# A nanobody against an IS66 Orf2-like protein

A protein surface built from strands and loops poses a problem of both shape and solvation. Its nonpolar side chains gain from being covered, but any charge or backbone group buried along with them must find a partner to replace the water it loses. The site considered here, on an IS66 Orf2-like protein from Planctomycetia, presents this mixture to a nanobody of 116 residues.

Target sequence: MIALTGSLRVFVCTQPADMRRSFDGLCGMAQNLMKQDPLSGHLFLFRNRNRDRLKILYWNNDGLVIWYKRLEQGTWQVPWRAPHFLIQML

Starting nanobody: QVQLVESGGGLVRTGGSLRLSCAASGSISDVYLTKWYRQAPGLQREWIATILPDGRTHYASSVEGRFTGSRENEETVYLYLNNLEPEDTAVYYCEVIDLFRLVSYWGQGTQVTVSS

Backbone model:
């Protein structure tokens, strides 16, 4: 686990996430699978089994936010050696 | 193939203000965050600010209240330096973290010098 300077951390879930999950479902994954607090202000990255969809969950002062993107070509690659990301292995 | 360019550094008197900018040349995804660092002569590089894609900001205690980060548009982030002190003299760097591609880019740095 590589800690990011400046208190902000990015946690990448290695388990595929069903993209029908929304706020409560992804919070459950952060809490129960990743053992992290989804209200901490850290970013939580989830991708589907086919790796063509990504959701980023975080708390932004007054609410939960999900950034959601669907690739129309190609798949996501997660650089496991990125120095600014914490890779949470489950 | 993304190049970051910091600008806005210079010489300023104690109590003065500067605006630094971090601009990308090339294609970055629309979901990124920017971090600011500084390195004074003989010291380690110090994190000072983070600007999230939605504009939320975080600061090191050494600069909180004096420095303000803001996201101008998709290509440019500013760092406003107010009430500068000689101890703020350093090279200031930006780092852009592309949350879509999970890669980071660095600029070359811009010198800030605060005279007494």
């Amino acid at each position: 686990m590589i800690a990011l300077t400046g208190s902000l951390r990015v946690f990448v879930c290695t388990q595929p996430a069903d993209m029908r999950r929304s706020f409560d479902g992804l919070c459950g994954m952060a809490q129960n699978l990743m053992k992290q607090d989804p209200l901490s202000g850290h970013l939580f990255l989830f991708r589907n089994r086919n790796r063509d969809r990504l959701k980023i969950l975080y708390w932004n002062n007054d609410g939960l936010v999900i950034w959601y993107k669907r690739l129309e070509q190609g798949t996501w690659q997660v650089p496991w050696r990125a120095p600014h990301f914490l890779i949470q292995m489950l | 193939q993304v190049q970051l360019v910091e600008s806005g550094g210079g010489l300023v008197r104690t109590g003065g203000s500067l605006r630094l900018s971090c601009a990308a040349s090339g294609s970055i995804s629309d979901v990124y965050l920017t971090k600011w660092y500084r390195q004074a002569p003989g010291l380690q590089r110090e994190w000072i600010a983070t600007i999230l894609p939605d504009g939320r900001t975080h600061y090191a205690s050494s600069v909180e209240g004096r420095f303000t980060g803001s996201r101008e548009n998709e290509e440019t982030v500013y760092l406003y330096l107010n009430n500068l002190e000689p101890e703020d003299t350093a090279v200031y760097y930006c780092e852009v973290i592309d949350l879509f591609r999970l890669v980071s880019y660095w600029g070359q740095g811009t010198q800030v010098t605060v005279s007494s």

All structures are computed, and every effect on binding is a judgement of a modelled interface, with no measurement behind it. Residues are numbered sequentially along each chain, without an antibody numbering scheme.

In the starting model, the nanobody's CDR1 and CDR2 lie against target Y58, N60, W67 and K69. Its CDR3 reaches target L43, I56 and the stretch from L71 to P79, while its framework residue W47 rests near the target's N-terminus. Each step mutates the reference, the best design so far, and is judged against it. Mutated positions always belong to the nanobody.

## Step 1: V103->D

V103, in CDR3, has no lasting contact with the target. Should it become aspartate, recognition is predicted to continue essentially unaltered. D103 also finds no steady partner, so its charge can probably remain in water at little cost. The starting design remains the reference.

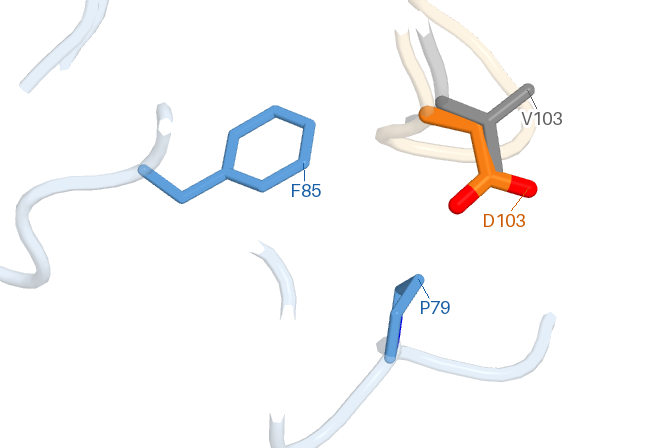
V103->D is shown with target P79 and F85, with the old side chain in gray, the new one in orange and target residues in blue. Only one of the repeated predictions is pictured each time, with dashes for its possible hydrogen bonds; some don't hold up in repeat predictions, and the text doesn't count them.

## Step 2: V31->L/D54->Y

V31 in CDR1 touches target W67, and D54 in CDR2 hydrogen-bonds to target Y58 and N60. With both mutations, the nanobody is expected to bind about as strongly as before.

L31 extends to target I56, while Y54 lies against target Y58 and W67 and hydrogen-bonds to the latter. The nanobody's H58 also meets target L4. However, the aspartate's hydrogen bonds disappear, and the nanobody's P53 and L99 lose target W67 and I56, respectively. Gains and losses may cancel, and neither mutation is kept.

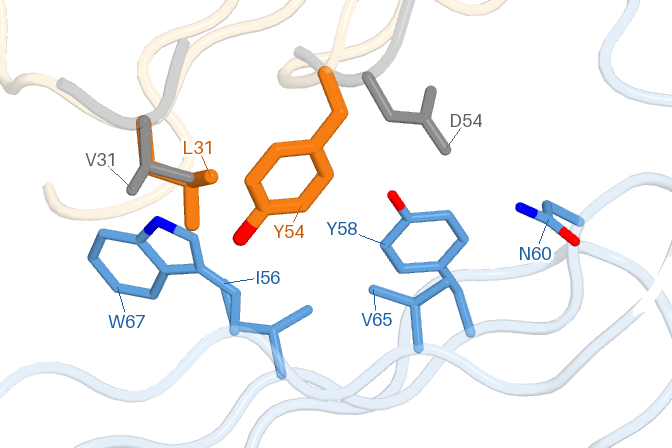
V31->L/D54->Y is shown with target I56, Y58, N60, V65 and W67.

## Step 3: L52->F/L99->W

L52 in CDR2 only grazes target L8 and L43, whereas L99 in CDR3 sits against target L43 and I56. Predicted binding under the two aromatic substitutions is impaired. The variant cannot be placed reliably on the target, so there are no new contacts to interpret. Crowding is plausible, but either ring could be responsible. Both leucines stay.

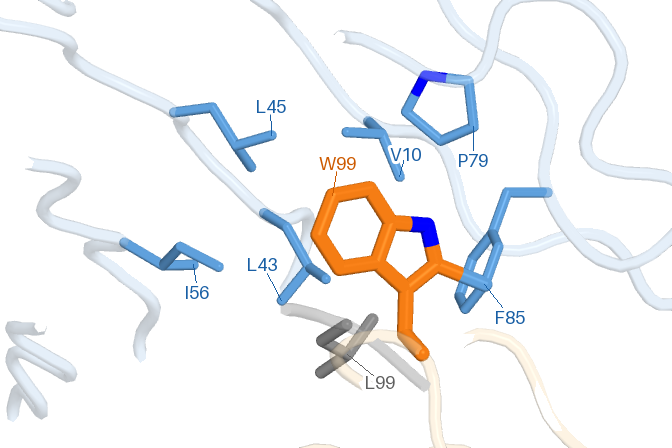
L99->W is shown with target V10, L43, L45, I56, P79 and F85.

## Step 4: P53->F

P53 in CDR2 rests on target W67. The computed verdict on phenylalanine here is improved binding. F53 contacts target I56 and Y58, and its larger ring probably covers nonpolar strand surface that proline cannot reach. This variant becomes the reference.

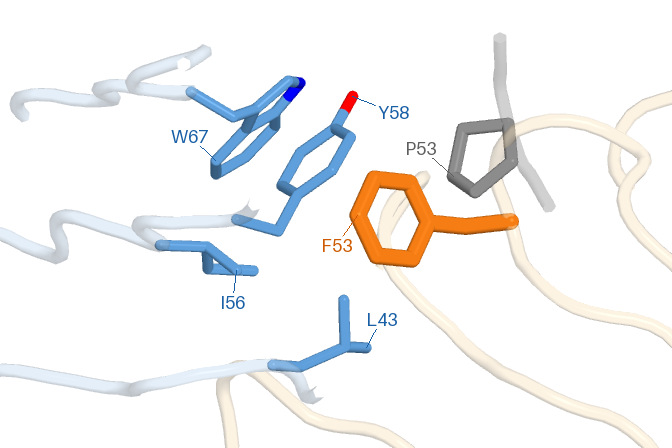
P53->F is shown with target L43, I56, Y58 and W67.

## Step 5: F100->R/V103->K

In CDR3, F100 lies against target K69, L71 and W76, while V103 has no steady partner. Benchmarked against the reference, the doubly basic variant ranks higher for predicted binding.

The nanobody shifts on the target. R100 keeps contact with target L71 and W76, hydrogen-bonds to the backbone of target T75, and forms a main-chain hydrogen bond with target Q77. The nanobody's V31 gains target W76 and its L102 gains target Q77, although its W47 leaves target T5. K103 makes no steady contact, which points to arginine as the likelier cause without isolating it. Both mutations are carried forward.

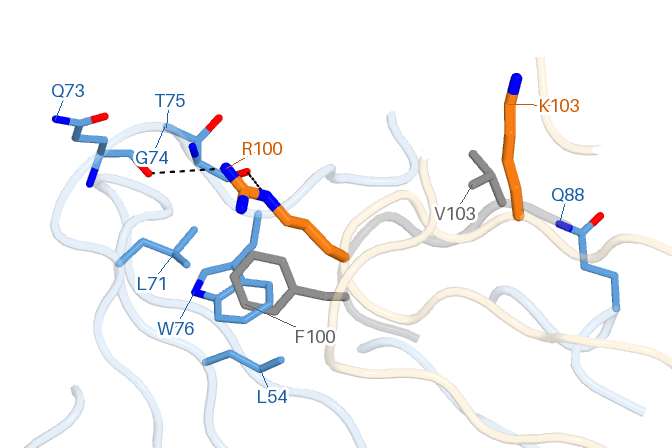
F100->R/V103->K is shown with target L54, L71, Q73, G74, T75, W76 and Q88.

## Step 6: D30->V

D30 in CDR1 forms a salt bridge with target K69. Should valine take its place, recognition is predicted to deteriorate. V30 hardly reaches the lysine, and the nanobody's L102 loses target Q77. A hydrocarbon side chain cannot pair with the lysine's charge, which likely explains the loss. D30 is retained.

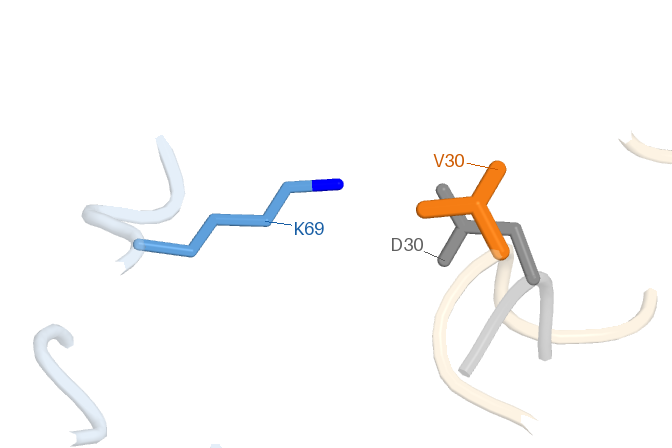
D30->V is shown with target K69.

## Step 7: R100->F

R100 touches target L71 and W76 and bonds to the backbone at target T75 and Q77. If phenylalanine is restored while K103 stays, the nanobody is expected to bind less strongly.

F100 contacts target L54, K69, L71 and W76 but makes neither backbone bond. The pose moves, bringing new contacts near the target's N-terminus and separating the nanobody's V31 and L102 from target W76 and Q77. This single reversal supports a real contribution from arginine: engaging the loop's backbone appears to be worth more than extra nonpolar contact. The reference keeps R100.

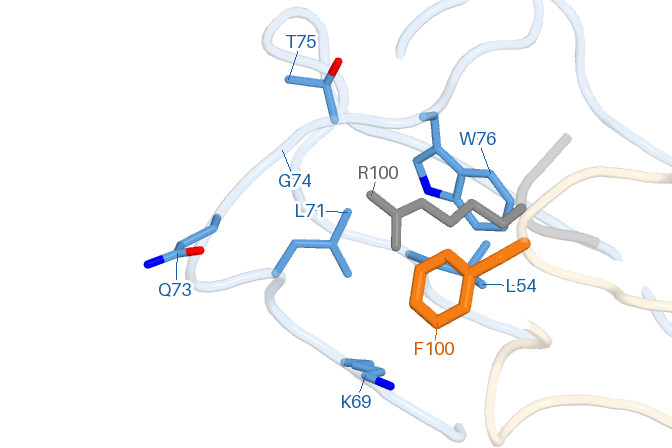
R100->F is shown with target L54, K69, L71, Q73, G74, T75 and W76.

## Step 8: L102->E

L102 in CDR3 nestles among target V12, Q77, V78 and P79. Predicted binding with glutamate here is severely impaired, and no dependable arrangement of the complex emerges. The leucine's surroundings are largely nonpolar, so a carboxylate would probably shed water without adequate compensation. The mutation is discarded.

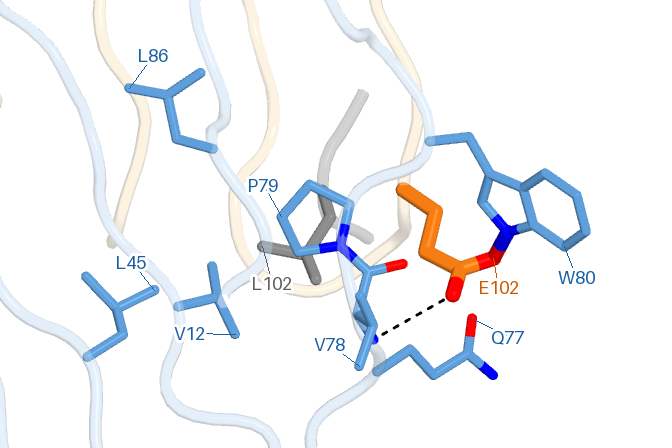
L102->E is shown with target V12, L45, Q77, V78, P79, W80 and L86.

## Step 9: D30->S/R100->F

D30 pairs with target K69, and R100 engages the target loop from L71 to Q77. The computed verdict on replacing both is greatly reduced binding.

S30 hydrogen-bonds to target K69, while F100 touches target L54 and L71 in a shifted pose that lacks the arginine's backbone bonds. The decline exceeds that of R100->F alone, suggesting that a neutral hydrogen bond is a poor substitute for the salt bridge. The reference is unchanged.

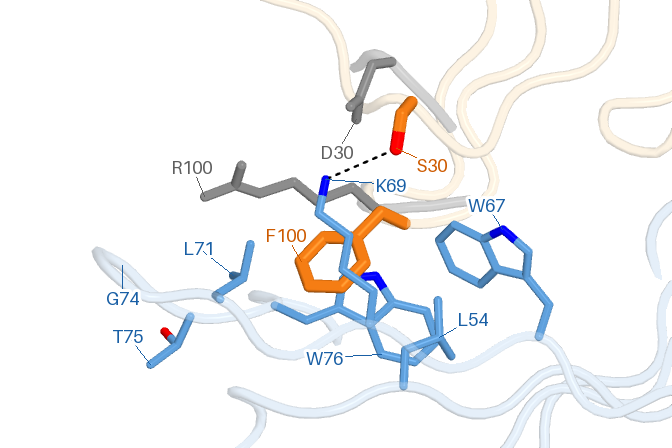
D30->S/R100->F is shown with target L54, W67, K69, L71, G74, T75 and W76.

## Step 10: R100->K

R100 rests along target L71 and W76, with hydrogen bonds to the backbone of target T75 and Q77. Against the reference, the lysine variant ranks about equally for predicted binding.

K100 preserves the nonpolar contacts and the main-chain bond to target Q77. The bond to target T75 is lost, and the nanobody's R56 gains one to the backbone of target W59. The T75 bond thus seems dispensable, and what distinguishes both residues from phenylalanine may be a flexible, basic side chain that lets the main chains meet. With no clear gain, arginine stays.

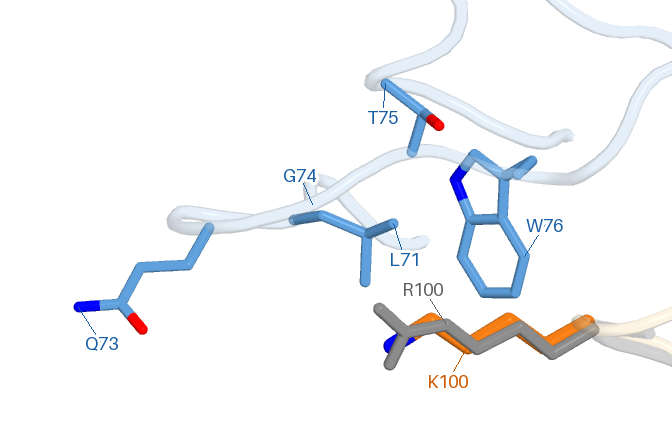
R100->K is shown with target L71, Q73, G74, T75 and W76.

## Step 11: V31->L

V31 now lies against target W67 and W76. Should leucine be introduced on its own, recognition is predicted to deteriorate.

L31 keeps both tryptophans and adds target I56, and the nanobody's W47 regains target T5. In CDR3, however, L99 loses target L45, R100 loses its bond to target T75, and L102 loses target Q77. The longer side chain may nudge CDR3 out of place. It also cost a CDR3 contact in step 2, where a different pose and the accompanying tyrosine could have masked a penalty. V31 is kept.

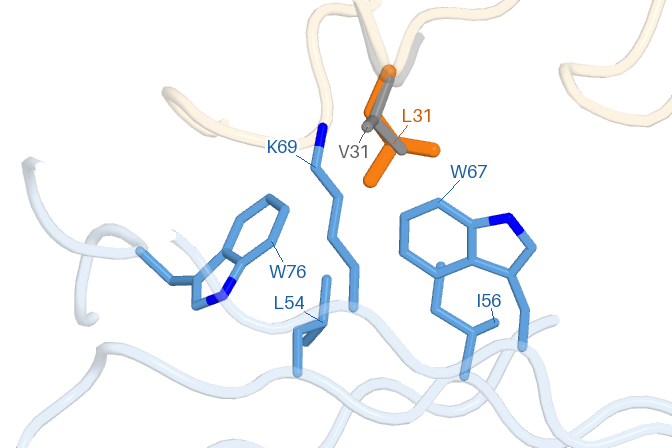
V31->L is shown with target L54, I56, W67, K69 and W76.

## Step 12: E95->P/I97->V

E95 and I97, at the beginning of CDR3, have no steady contact with the target. If they become proline and valine, the nanobody is expected to bind more strongly.

P95 meets target L90, and V97 meets target M89 and L90. The nanobody's Y37 and L102 join in around these two residues, and its W47 hydrogen-bonds to target S7. Removing a negative charge and trimming a side chain may let the target's hydrophobic C-terminal end settle against the nanobody, though the separate contributions are unknown. The pair enters the reference.

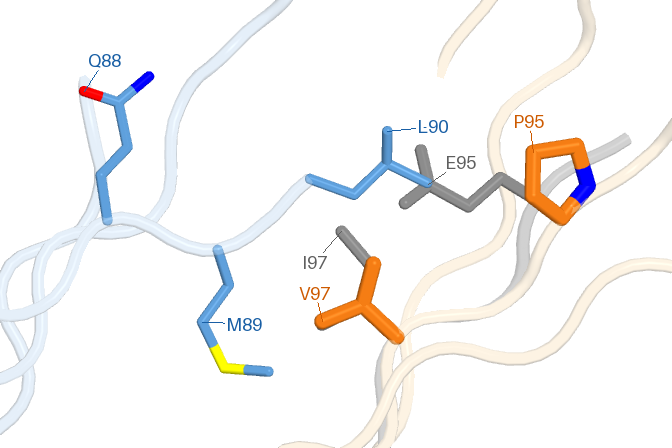
E95->P/I97->V is shown with target Q88, M89 and L90.

## Step 13: L33->T/F53->L

L33 in CDR1 brushes target L8, V10 and L43, and F53 now covers target I56 and W67. Predicted binding under the two substitutions is severely impaired, and the modelling yields no trustworthy complex. Both reduce the nonpolar surface facing the target's strands, which may be the cause, but neither is tested alone. Both are rejected.

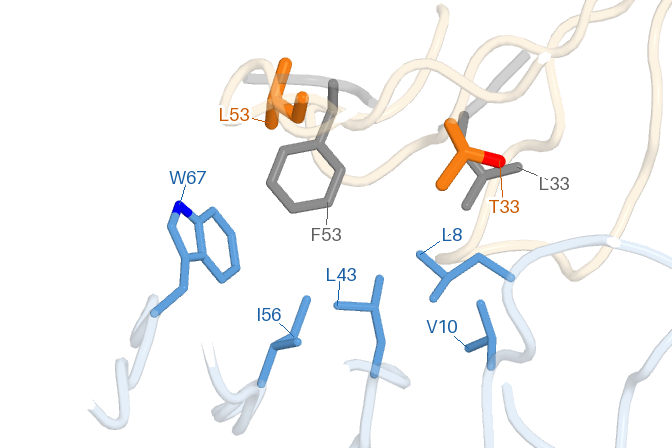
L33->T/F53->L is shown with target L8, V10, L43, I56 and W67.

## Step 14: L99->M/R101->D

L99 now contacts target V10 and L45 and uses its backbone to hydrogen-bond to target R47, while R101 only skims target Q77. The computed verdict on this pair of CDR3 mutations is greatly reduced binding.

M99 retains the nonpolar contacts but not the bond, and D101 lies against target Q77. CDR2 gains some contacts, whereas the nanobody's K35 and W47 lose their hydrogen bonds to the target's S7–L8 segment. These losses may contribute, but the contacts do not reveal whether methionine or the charge reversal is responsible. Neither is adopted.

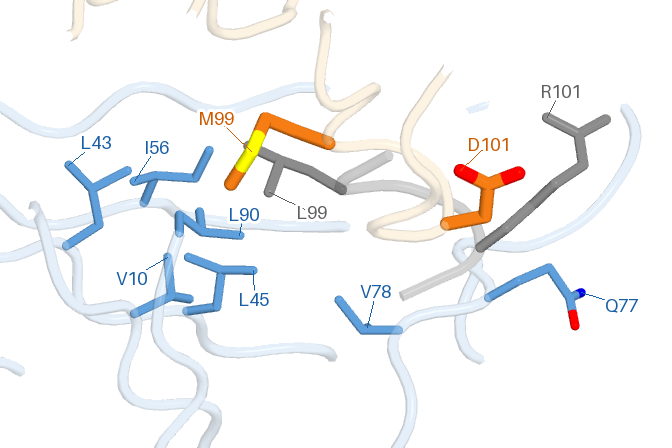
L99->M/R101->D is shown with target V10, L43, L45, I56, Q77, V78 and L90.

## Step 15: R56->K/R100->F

R56 in CDR2 leans on target Y58. R100 holds its place on the target loop and now also has a backbone hydrogen bond to target R47. Compared with the reference, the double variant ranks far lower for predicted binding.

K56 touches target N60 instead. F100 keeps target L71 and W76 but none of the arginine's hydrogen bonds, and the nanobody's L99 and L102 also let go of target R47. This agrees with the earlier phenylalanine results, though K56 may add to the damage. Both arginines remain.

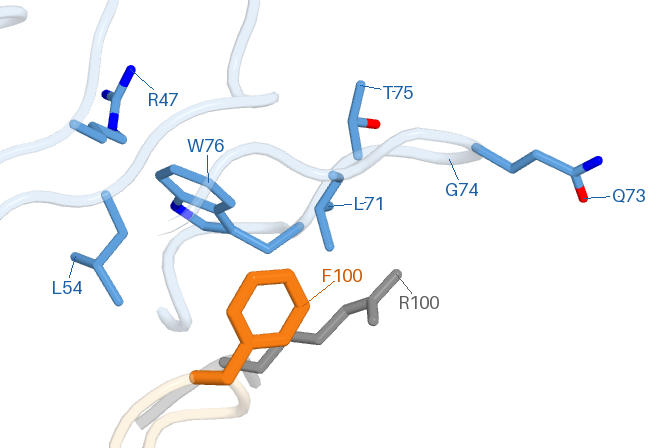
R100->F is shown with target R47, L54, L71, Q73, G74, T75 and W76.

## Step 16: L99->R

L99 sits against target V10 and L45, with its backbone bonded to target R47. Should arginine replace it, recognition is predicted to deteriorate sharply. No reliable binding geometry is found. A bulky cation would probably be poorly solvated on this hydrophobic patch and might be repelled by target R47. Leucine is retained.

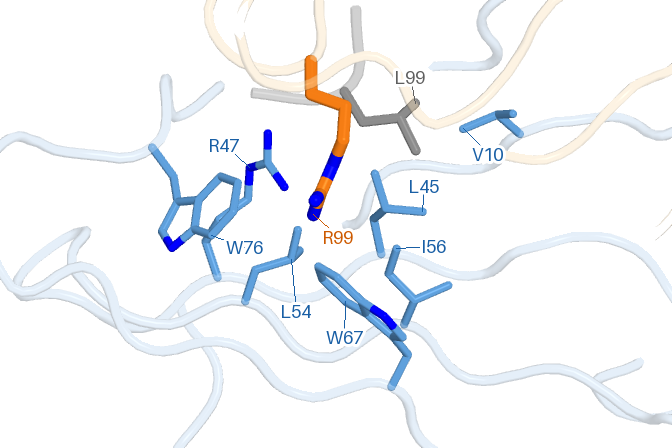
L99->R is shown with the variant laid onto the reference pose, among target V10, L45, R47, L54, I56, W67 and W76.

## Step 17: P95->R

P95 touches target L90. If it becomes arginine, the nanobody is expected to bind about as strongly as before.

R95 still touches target L90 and adds a hydrogen bond to its backbone. Meanwhile, the nanobody's Y37 and V97 lose that leucine, and its W47 loses the bond to target S7. The exchange appears roughly even, suggesting that the gain in step 12 does not require proline itself. The reference keeps P95.

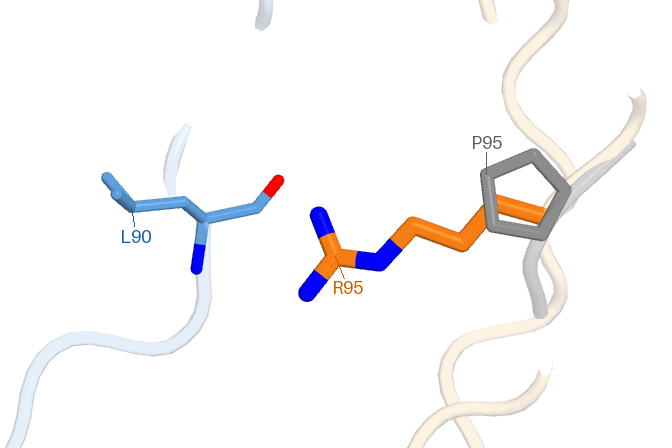
P95->R is shown with target L90.

## The resulting design

The best design is the one from step 12, carrying P53->F/E95->P/I97->V/F100->R/V103->K. It ranks far above the starting nanobody for predicted binding, and its interface is modelled with confidence.

Final nanobody: QVQLVESGGGLVRTGGSLRLSCAASGSISDVYLTKWYRQAPGLQREWIATILFDGRTHYASSVEGRFTGSRENEETVYLYLNNLEPEDTAVYYCPVVDLRRLKSYWGQGTQVTVSS

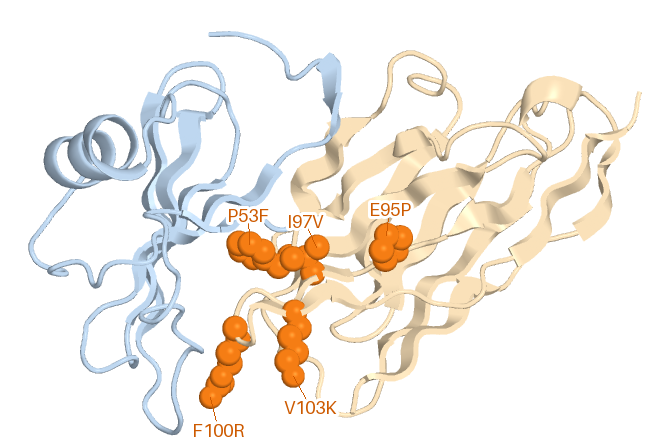
The whole final complex is shown with the target in pale blue, the nanobody in pale orange and the side chains that differ from the start as orange spheres.

## What this target asks of a binder

The predictions favor nonpolar cover for the target's strands and adjoining loops. Nanobody F53 supplies an aromatic ring for target I56 and W67, L99 fits target V10 and L45, and L102 lies among target V12, P79 and M89. A compact valine at nanobody position 31 suits target W67 and W76.

Polar recognition is favored at particular points. Nanobody position 30 does best with aspartate opposite target K69. Position 100 does best with arginine or lysine, which lie along target L71 and W76 while the main chain bonds to target Q77. The target's terminal M89 and L90 offer further grip, obtained with V97 together with proline or arginine at nanobody position 95. Position 103 makes no steady contact and appears to tolerate either charge.

The predictions argue against arginine at nanobody position 99, glutamate at 102, phenylalanine at 100, leucine alone at 31, and loss of the acid at 30. Enlarging positions 52 and 99 together, shrinking 33 and 53 together, and combining M99 with D101 are also disfavored, although only as pairs. Throughout, an added local contact is worth having only if the rest of the modelled interface, especially CDR3, stays seated.